# An antibody Fv against a penicillin-binding C-terminal domain protein

The starting design was an antibody Fv set against a penicillin-binding C-terminal domain-containing protein from unclassified Elusimicrobiota, possibly just one domain of that protein. All structures and binding effects described here, however plausible, were computed and never measured.

Target sequence: MLKLANRKTAPKTAAKTKTTAVLTPDYVVLDYPKNLEPITARHYAVRVGSCDCVGMDLSIDDQPWQPCRWAVGYWWFDWNNFAPGTHQLVARMHKSNGDYVLSKRRRCKVV

Starting design: VH: EVKLVESGGGLVKPGGSLKLSCAASGFTFSKFEMSWVRQSPEKRLEWVAEVDRDGDDQYYPDTVTGRFTISRDNAKNILYLEMSSLRSEDTAMYYCTREGNRGLSYRYFGYWGQGTLVTVSA VL: DILLTQSPASLSASVGETVTITCRASENIYKNLAWYQQKQGKSPQLLVYNANTLEEGVPSRFSGSGSDTQFSLKINTLQPEDFGTYYCQHRKNGIYTFGGGTKLEIK

Predicted complex (target, then binder):
Amino acid sequence: MLKLANRKTAPKTAAKTKTTAVLTPDYVVLDYPKNLEPITARHYAVRVGSCDCVGMDLSIDDQPWQPCRWAVGYWWFDWNNFAPGTHQLVARMHKSNGDYVLSKRRRCKVV
Amino acid sequence: EVKLVESGGGLVKPGGSLKLSCAASGFTFSKFEMSWVRQSPEKRLEWVAEVDRDGDDQYYPDTVTGRFTISRDNAKNILYLEMSSLRSEDTAMYYCTREGNRGLSYRYFGYWGQGTLVTVSA
Amino acid sequence: DILLTQSPASLSASVGETVTITCRASENIYKNLAWYQQKQGKSPQLLVYNANTLEEGVPSRFSGSGSDTQFSLKINTLQPEDFGTYYCQHRKNGIYTFGGGTKLEIK
């Protein structure tokens, strides 16, 4: 894998918010890549943080949704074969009740 | 009921500036990306600006980059479009739009205001 | 940037007829296409999204189809309220693109 070792900046679970779990809203966020992060490697481990959920998908450049895998307290997508330039990523969280929650759009730059 | 009401349109000379506003109600404003879409007198539709939910990121087509600035005030539920260096080809009906429908989809304009007319003429 | 080409540019039809309008994308856009209806003097309204999903409240006489580069909007049994202009739309990498429109007029 990819760049996981360089991105150990979220040692706590995605379920931890700025306050205690009381009244924690549903959330999904692209932890990595960071906004406008330059990506120089040939492979990148996208990391998605979220509250408890039943599934996670990723869309890159508005392409069809692809599933993420759960591991080590986070959702991951092994991204490769990316073209140079700016890319946009959106995660889609699946809730147990069948609803979806979308992350903010994340931009990154492949150099 | 989602409601988007544009204002601030009018007649302006080439090279001039104008600031449009869009008052939003009927939904949690800060949960949605917002855009401006304009329609020329020839009825062509053109997207001209988008701002993310918290106002941190803005997107523009090349036709307006450097001249238009989108912003939002999530405390007041207002979307803005500041236009400068206006040209005759900027003459259009300007629509405030919310991305998505009922919060499920993105990439589509689920709700539109009635528009505000901008005329750029000598 | 993706180019969307609508055809025909205008179309005349009678109430009760069935019409089909098309939208062609310059590259593969999968099912990432929306259709909008604009009646005279009104703002556009979302009609179809994801190529074939009707927006809530849209009559079942409307249907979208297609994928990749070729898309169609079909209107069965035209009603007087269906006349107006129809636009297709796509987004890629944060850039939204509209087709040039198809004006549907009463014959």
């Amino acid at each position: 894998m990819l760049k996981l070792a360089n991105r150990k900046t979220a040692p706590k679970t995605a379920a931890k918010t700025k306050t205690t779990a009381v009244l924690t809203p549903d959330y999904v966020v692209l932890d990595y890549p960071k906004n406008l992060e330059p990506i120089t490697a040939r492979h990148y481990a996208v990391r998605v943080g979220s509250c408890d959920c039943v599934g996670m998908d990723l869309s890159i450049d508005d392409q069809p949704w692809q599933p993420c895998r759960w591991a080590v307290g986070y959702w991951w997508f092994d991204w490769n074969n990316f073209a140079p330039g700016t890319h946009q990523l959106v995660a889609r969280m699946h809730k147990s009740n069948g609803d979806y929650v979308l992350s903010k759009r994340r931009r990154c730059k492949v150099v | 009921e989602v409601k988007l009401v544009e204002s601030g349109g009018g007649l302006v000379k080439p090279g001039g500036s104008l600031k449009l506003s869009c008052a939003a109600s009927g939904f949690t404003f800060s949960k949605f990306e917002m855009s401006w879409v304009r329609q020329s007198p020839e009825k062509r539709l053109e997207w001209v600006a988008e701002v993310d939910r918290d106002g941190d990121d803005q997107y523009y087509p090349d036709t307006v980059t450097g001249r238009f600035t989108i912003s939002r005030d999530n405390a007041k539920n207002i979307l803005y479009l500041e236009m400068s260096s206006l040209r005759s080809e900027d003459t259009a009906m300007y629509y405030c739009t919310r991305e998505g429908n009922r919060g499920l989809s993105y990439r589509y304009f689920g709700y539109w205001g009635q528009g505000t007319l901008v005329t750029v003429s000598a | 940037d993706i180019l969307l080409t609508q055809s025909p540019a205008s179309l005349s039809a009678s109430v009760g007829e069935t019409v089909t309008i098309t939208c062609r994308a310059s590259e593969n856009i999968y099912k990432n296409l929306a259709w909008y209806q604009q009646k005279q003097g009104k703002s556009p309204q979302l009609l179809v999204y994801n190529a074939n999903t009707l927006e809530e409240g849209v009559p079942s006489r409307f249907s979208g189809s297609g994928s990749d580069t070729q898309f169609s909007l079909k209107i069965n049994t035209l009603q007087p309220e269906d006349f107006g202009t129809y636009y297709c739309q796509h987004r890629k990498n944060g850039i939204y693109t509209f087709g040039g429109g198809t004006k549907l007029e009463i014959k």

Residues are numbered sequentially along each chain, without an antibody numbering scheme, and those called heavy or light belong to the binder.

The Fv straddled two oppositely charged patches. On the basic side, heavy Asp52, Asp54 and Asp56 formed salt bridges with target Lys104, and heavy Glu33 and Glu50 with target Arg105. Heavy Tyr59 lay against target Arg105 and Arg107. On the acidic side, light Arg91 paired with target Asp62, while light Asn32, Asn93 and Gly94 supplied hydrogen bonds around target Asp62 and Gln88. Between the patches, heavy Tyr106 rested on target Trp65, Val90 and Leu102.

## 1. Heavy p.Tyr106Lys

Predicted binding strength for the heavy p.Tyr106Lys mutant was lower than for the current lead, the starting design. The CDR-H3 tyrosine had covered target Trp65, Val90 and Leu102, and with lysine the complex had no reliable pose. A charged, flexible side chain was probably a poor partner for that nonpolar surface. The mutation was dropped.

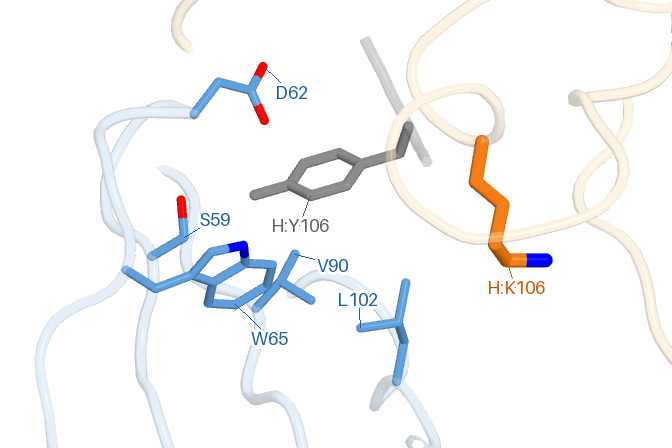
Heavy p.Tyr106Lys near target Trp65, Val90 and Leu102, with the old side chain gray, the new one orange and target residues blue. Only one of the repeated predictions is pictured each time, with dashes for its possible hydrogen bonds; the discussion ignores those that don't recur across predictions.

## 2. Light p.Tyr96Thr

Against this target, light p.Tyr96Thr was computed to be strongly unfavorable. The CDR-L3 tyrosine had made no lasting contact with the target, yet its replacement left the Fv without a well-defined placement. Direct contacts did not explain this. The ring may have supported neighboring loops in a way the smaller threonine could not, and it was retained.

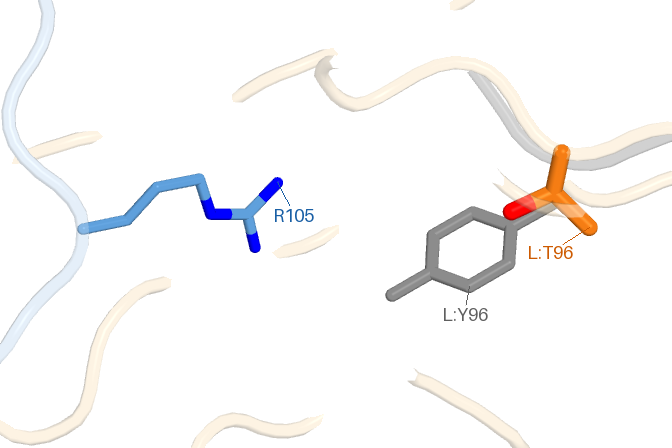
Light p.Tyr96Thr near target Arg105, with the mutant laid onto the earlier design's pose.

## 3. Heavy p.Leu104Asn

Checked in silico, heavy p.Leu104Asn looked like an upgrade. Leucine at this CDR-H3 position had only grazed target Leu102, and asparagine instead brushed target Arg92 and Tyr100. Light Tyr30 also lost its packing against target Gln63. Such faint contacts offered no clear reason for the gain, though the change of neighbors suggested that the loop had shifted. This mutant became the current lead.

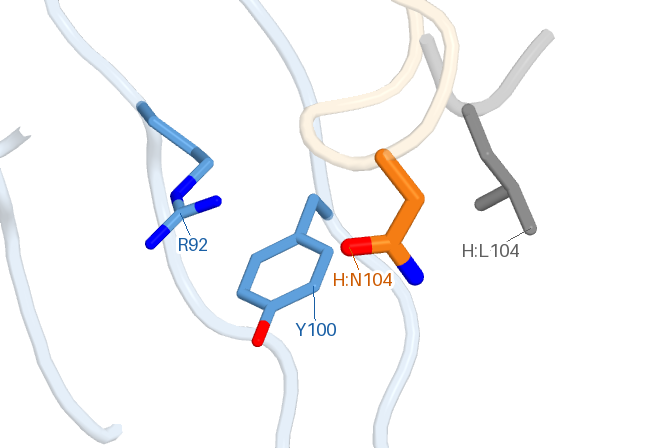
Heavy p.Leu104Asn beside target Arg92 and Tyr100, with the old binder laid onto the new pose.

## 4. Heavy p.Asn101Ser

For heavy p.Asn101Ser, the predicted binding call was essentially unchanged from the current lead. The CDR-H3 asparagine had just reached target Leu102, and the shorter serine made no steady contact. Heavy Arg53 lost a hydrogen bond to the backbone of target Ser103, and heavy Asp54 no longer packed against target Lys104. These contacts appeared to matter little, and the mutation was not adopted.

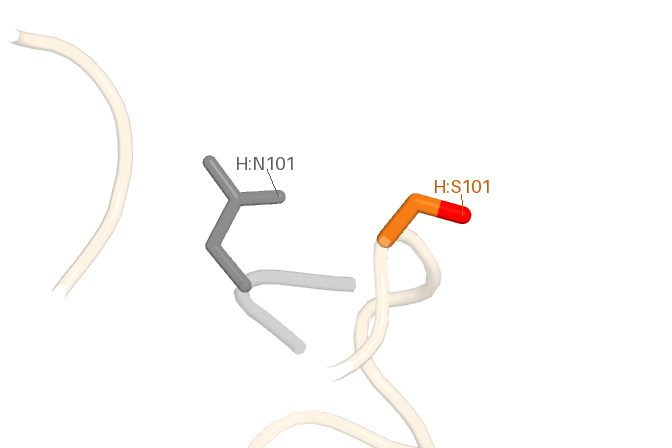
Heavy p.Asn101Ser, with the old binder laid onto the new pose and no target residue close enough to be drawn.

## 5. Heavy p.Tyr59Trp

Modelled binding strength for the heavy p.Tyr59Trp mutant was about level with the current lead. In CDR-H2, tyrosine had lain against target Arg105 and Arg107, whereas tryptophan met only Arg105. Heavy Asp54 lost its packing on target Lys104, and light Asn93 its backbone hydrogen bond to target Gln88. Either ring can stack against arginine, which may explain why the larger one brought no advantage. The lead stayed as it was.

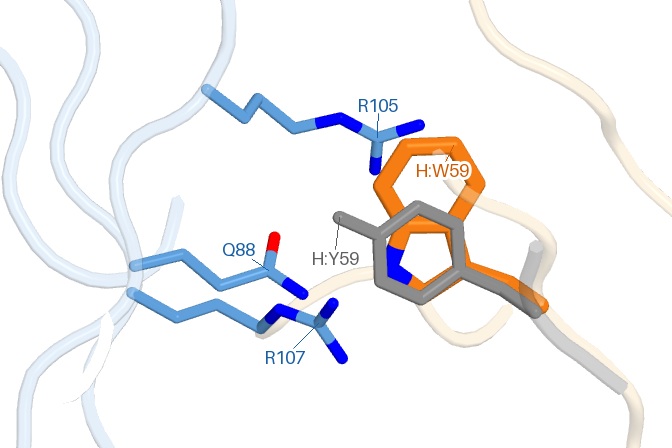
Heavy p.Tyr59Trp beside target Gln88, Arg105 and Arg107.

## 6. Heavy p.Tyr59Asp and light p.Asn32Ser

Together, heavy p.Tyr59Asp and light p.Asn32Ser were predicted to be favorable. Where heavy Tyr59 had packed against target Arg105 and Arg107, aspartate formed salt bridges with both. In CDR-L1, light Asn32 had hydrogen-bonded to the backbone of target Asp62, while serine had no consistent partner.

The wider interface also rearranged. Heavy Asp57 gained a salt bridge to target Arg105 as heavy Glu33 lost its own. New backbone hydrogen bonds linked heavy Gly103 to target Arg92 and light Asn93 to target Asp61, while heavy Arg53 gave up contacts with target Ser103 and Lys104. A carboxylate between two arginines was an attractive explanation, but neither mutation was tried alone, so neither could take the credit. Both were carried into the new lead.

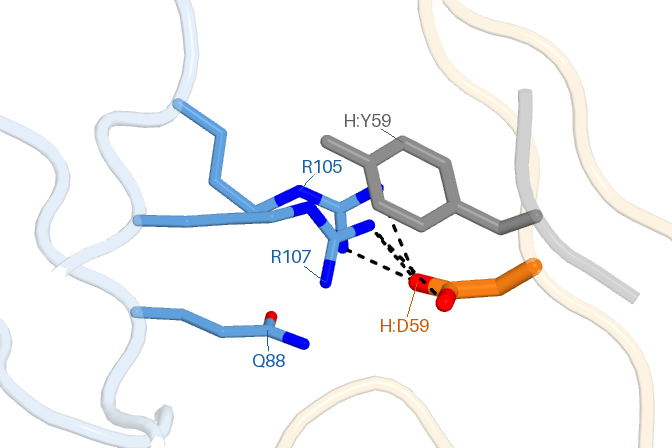
Heavy p.Tyr59Asp beside target Gln88, Arg105 and Arg107.

## 7. Heavy p.Gly103Ala

In the model, heavy p.Gly103Ala looked like a wash. The CDR-H3 glycine had used its backbone to hydrogen-bond with target Trp65 and Arg92. Alanine preserved both bonds and added packing against target Tyr100. There was evidently room for a methyl group, but the backbone seemed to do the useful work. Glycine remained.

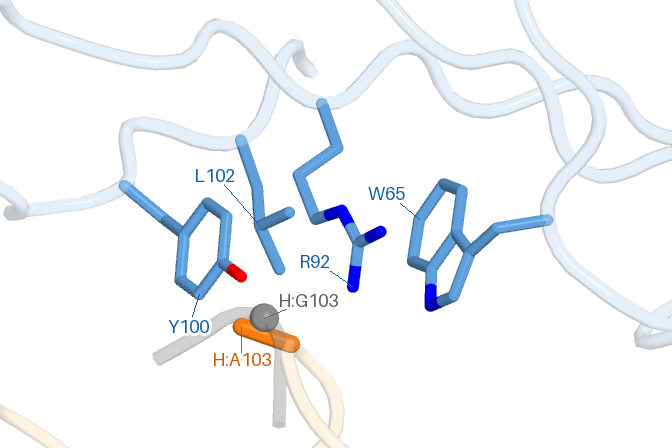
Heavy p.Gly103Ala among target Trp65, Arg92, Tyr100 and Leu102.

## 8. Light p.Gly94Pro

With light p.Gly94Pro, predicted binding was greatly weakened relative to the current lead. The backbone of this CDR-L3 glycine had hydrogen-bonded to target Asp62, and the proline mutant found no dependable docking position. Proline lacks an amide hydrogen and restricts backbone angles, so it could have both removed the bond and distorted the loop. It was discarded.

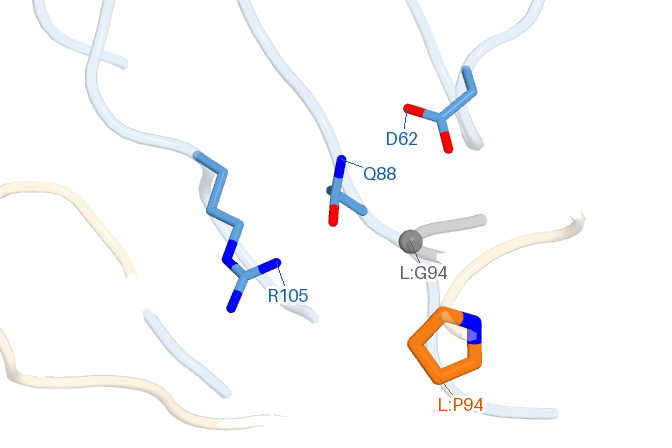
Light p.Gly94Pro near target Asp62, Gln88 and Arg105.

## 9. Light p.Arg91Asp

Computed binding strength for the light p.Arg91Asp mutant was far lower than for the current lead. The CDR-L3 arginine had packed against target Asp62 and formed a salt bridge with it, despite lying near the like charge of target Arg105. With aspartate, the pose became uncertain. Losing the bridge and placing an acid near Asp62 probably outweighed any relief from repulsion by Arg105. Arginine was kept.

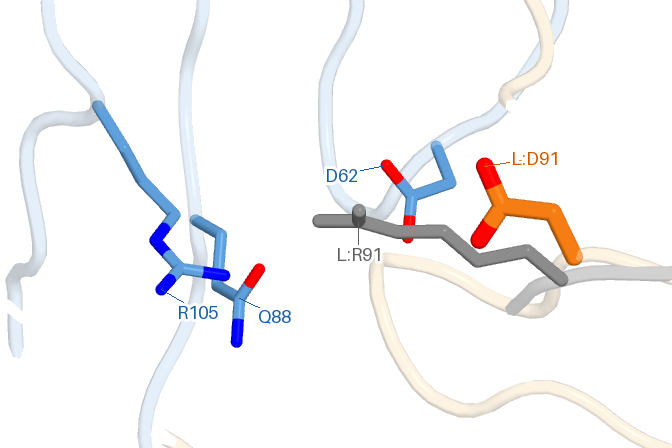
Light p.Arg91Asp near target Asp62, Gln88 and Arg105, with the mutant laid onto the earlier design's pose.

## 10. Heavy p.Asp57Glu

Heavy p.Asp57Glu was modelled as strongly unfavorable for this target. The CDR-H2 aspartate had bridged both target Arg105 and Arg107, but glutamate paired only with Arg105. Light Asn93 lost its backbone bond to target Asp61, although it and light Gly94 gained contacts with target Gln88, and light Tyr30 with target Gln63. Since the charge was the same, the extra methylene had probably misplaced the carboxylate and nudged the whole Fv. The mutation was set aside.

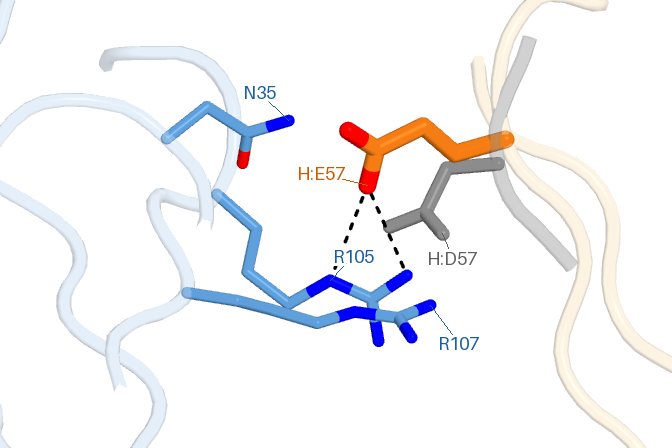
Heavy p.Asp57Glu near target Asn35, Arg105 and Arg107.

## 11. Heavy p.Arg107Ile

On computation, heavy p.Arg107Ile looked like a downgrade. This CDR-H3 arginine had hydrogen-bonded to target Ser59, and had both packed against and formed a salt bridge with target Asp62. Isoleucine scarcely reached Asp62. Heavy Arg53 regained its bond to the backbone of target Ser103, but this apparently did not make up for losing a long, positive side chain at the acidic loop. The lead was unchanged.

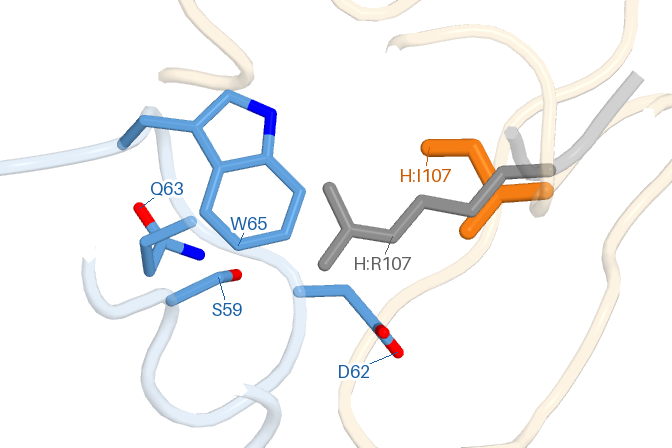
Heavy p.Arg107Ile near target Ser59, Asp62, Gln63 and Trp65.

## 12. Heavy p.Gly103Asp

The predicted call for heavy p.Gly103Asp was weaker binding than the current lead. Aspartate packed against target Tyr100, as alanine had, but lost the backbone hydrogen bonds to target Trp65 and Arg92. It formed no salt bridge with Arg92, and the only gain elsewhere was a bond from heavy Arg107 to the backbone of target Gln63. The larger, charged side chain had likely displaced the backbone, so glycine stayed.

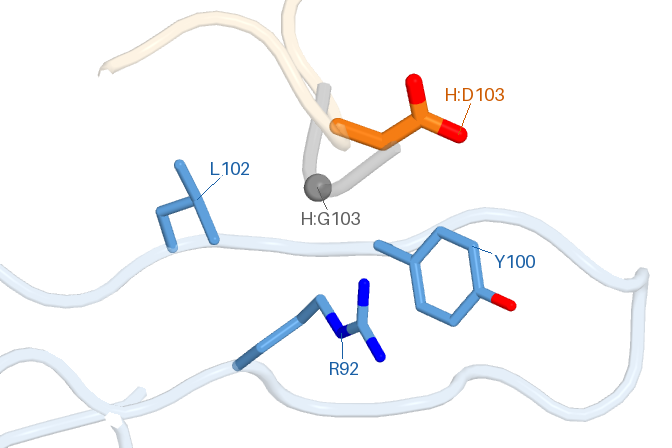
Heavy p.Gly103Asp beside target Arg92, Tyr100 and Leu102.

## 13. Heavy p.Asn104Leu

Predicted binding strength for the heavy p.Asn104Leu mutant was higher than for the current lead. Asparagine had lightly touched target Arg92 and Tyr100, and the restored leucine skimmed target Trp65. Heavy Gly103 gained a backbone hydrogen bond to target Tyr100, while heavy Arg53 lost one to the backbone of target Leu102.

This reversed the third mutation, but in a binder that now carried heavy Asp59 and light Ser32. With predicted gains in both directions and only marginal side-chain contacts, the preference may have depended on how the surrounding loop sat. The mutant became the current lead.

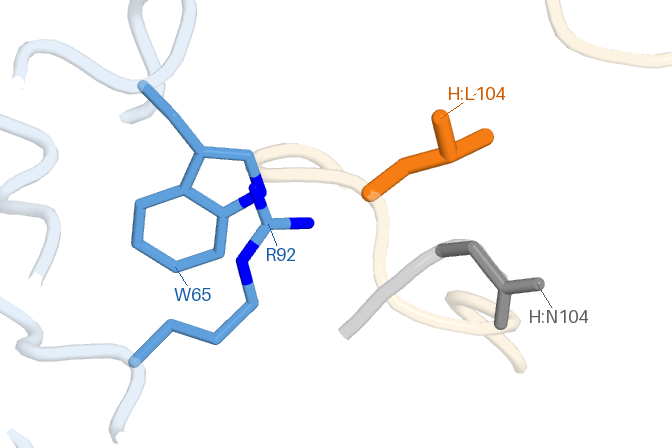
Heavy p.Asn104Leu near target Trp65 and Arg92.

## 14. Light p.Asn93His

Light p.Asn93His was predicted to be unfavorable against the target. The CDR-L3 asparagine had packed on target Asp61 and made hydrogen bonds with target Asp61, Asp62, Thr86 and Gln88, each involving backbone atoms. Histidine still packed on and hydrogen-bonded to Asp61 and kept the bond to Asp62. It lost the backbone-to-backbone link with Asp61 and the bonds to Thr86 and Gln88. The bulkier ring seemed unable to sustain this network and was not taken forward.

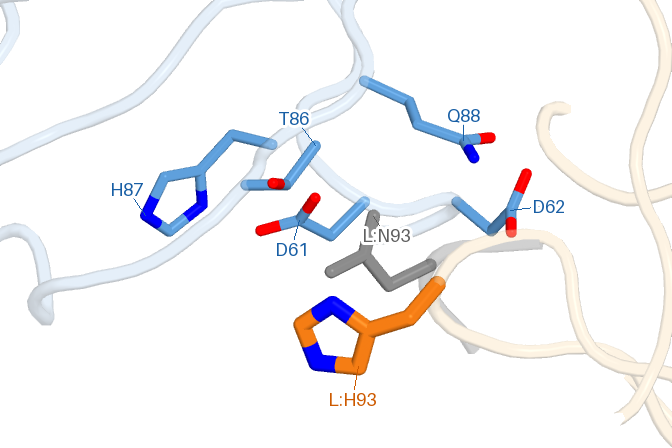
Light p.Asn93His among target Asp61, Asp62, Thr86, His87 and Gln88.

## 15. Heavy p.Tyr106Asn

Assessed in silico, heavy p.Tyr106Asn looked about even with the current lead. By now the tyrosine had left its original nonpolar patch and only grazed target Asp62, as did asparagine. Heavy Ser105 lost a hydrogen bond to that residue's backbone. The earlier penalty for lysine may therefore have reflected its charge or the tyrosine's role in the starting pose, rather than a lasting need for a ring. Tyrosine was left in place.

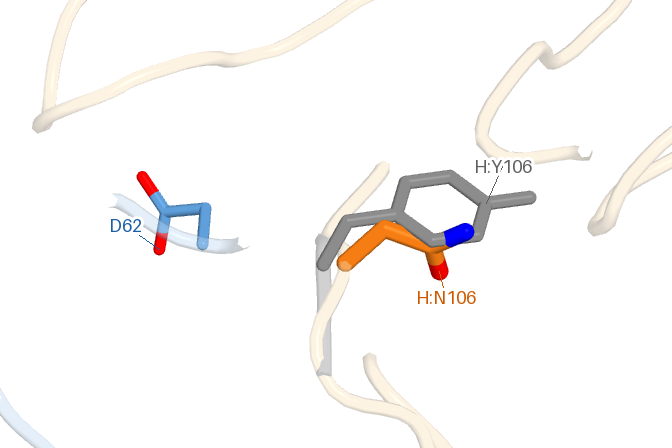
Heavy p.Tyr106Asn near target Asp62.

## 16. Heavy p.Ser105Met

For heavy p.Ser105Met, modelled binding was much weaker than for the current lead. The CDR-H3 serine had hydrogen-bonded to the backbone of target Asp62 and Gln63 while packing against target Pro64 and Trp65. Methionine kept the packing but lost both bonds. A small hydroxyl apparently served this loop in a way that nonpolar bulk could not, and serine was retained.

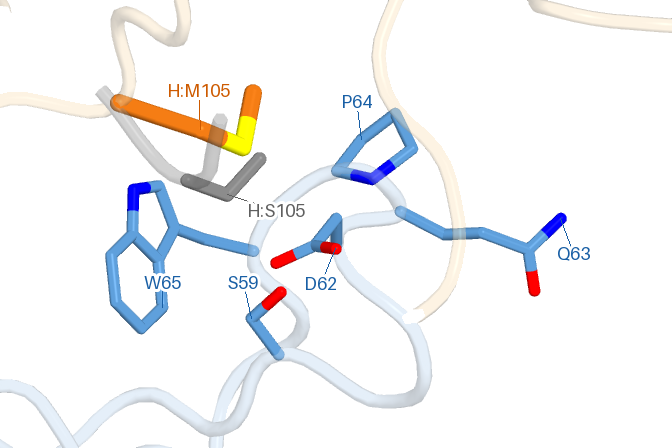
Heavy p.Ser105Met beside target Ser59, Asp62, Gln63, Pro64 and Trp65.

## The final design

The best design overall was mutant 13. With heavy position 104 back to leucine, it differed from the start only by heavy p.Tyr59Asp and light p.Asn32Ser. Its predicted binding was far better than that of the starting design, and its interface was modelled with confidence.

Final design: VH: EVKLVESGGGLVKPGGSLKLSCAASGFTFSKFEMSWVRQSPEKRLEWVAEVDRDGDDQDYPDTVTGRFTISRDNAKNILYLEMSSLRSEDTAMYYCTREGNRGLSYRYFGYWGQGTLVTVSA VL: DILLTQSPASLSASVGETVTITCRASENIYKSLAWYQQKQGKSPQLLVYNANTLEEGVPSRFSGSGSDTQFSLKINTLQPEDFGTYYCQHRKNGIYTFGGGTKLEIK

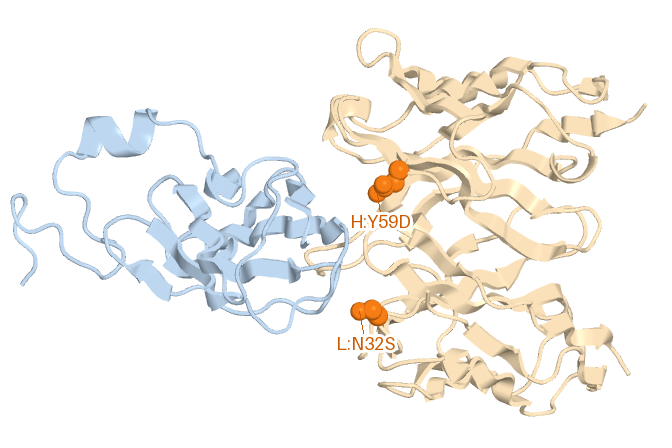
The whole final complex, with the target pale blue, the binder pale orange and the side chains that differ from the start as orange spheres.

## What the target wanted from a binder

The predictions favored acids facing the target's basic patch. Heavy Asp52, Asp54 and Asp56 met target Lys104, heavy Glu50 met target Arg105, and heavy Asp57 and Asp59 each bridged target Arg105 and Arg107. Length mattered at heavy 57, where glutamate fared far worse. Heavy Asp59 was supported only in company with light Ser32.

At the target loop from Asp61 to Trp65, the predictions favored positive charge and compact hydrogen-bonding residues. That meant arginine at light 91, asparagine at light 93, glycine at light 94 and serine at heavy 105. Arginine also outperformed isoleucine at heavy 107, although it was not among the final model's contacts. Heavy 103 was best kept to glycine or alanine, leaving its backbone free to meet target Trp65 and Arg92.

Heavy 101 tolerated serine, while heavy 104 and 106 appeared to depend on context. The predictions argued against an acid at light 91 or heavy 103, proline at light 94, lysine at heavy 106, and bulk that displaced hydrogen bonds at light 93 or heavy 105. They also favored keeping light Tyr96, even though it had no steady contact with the target.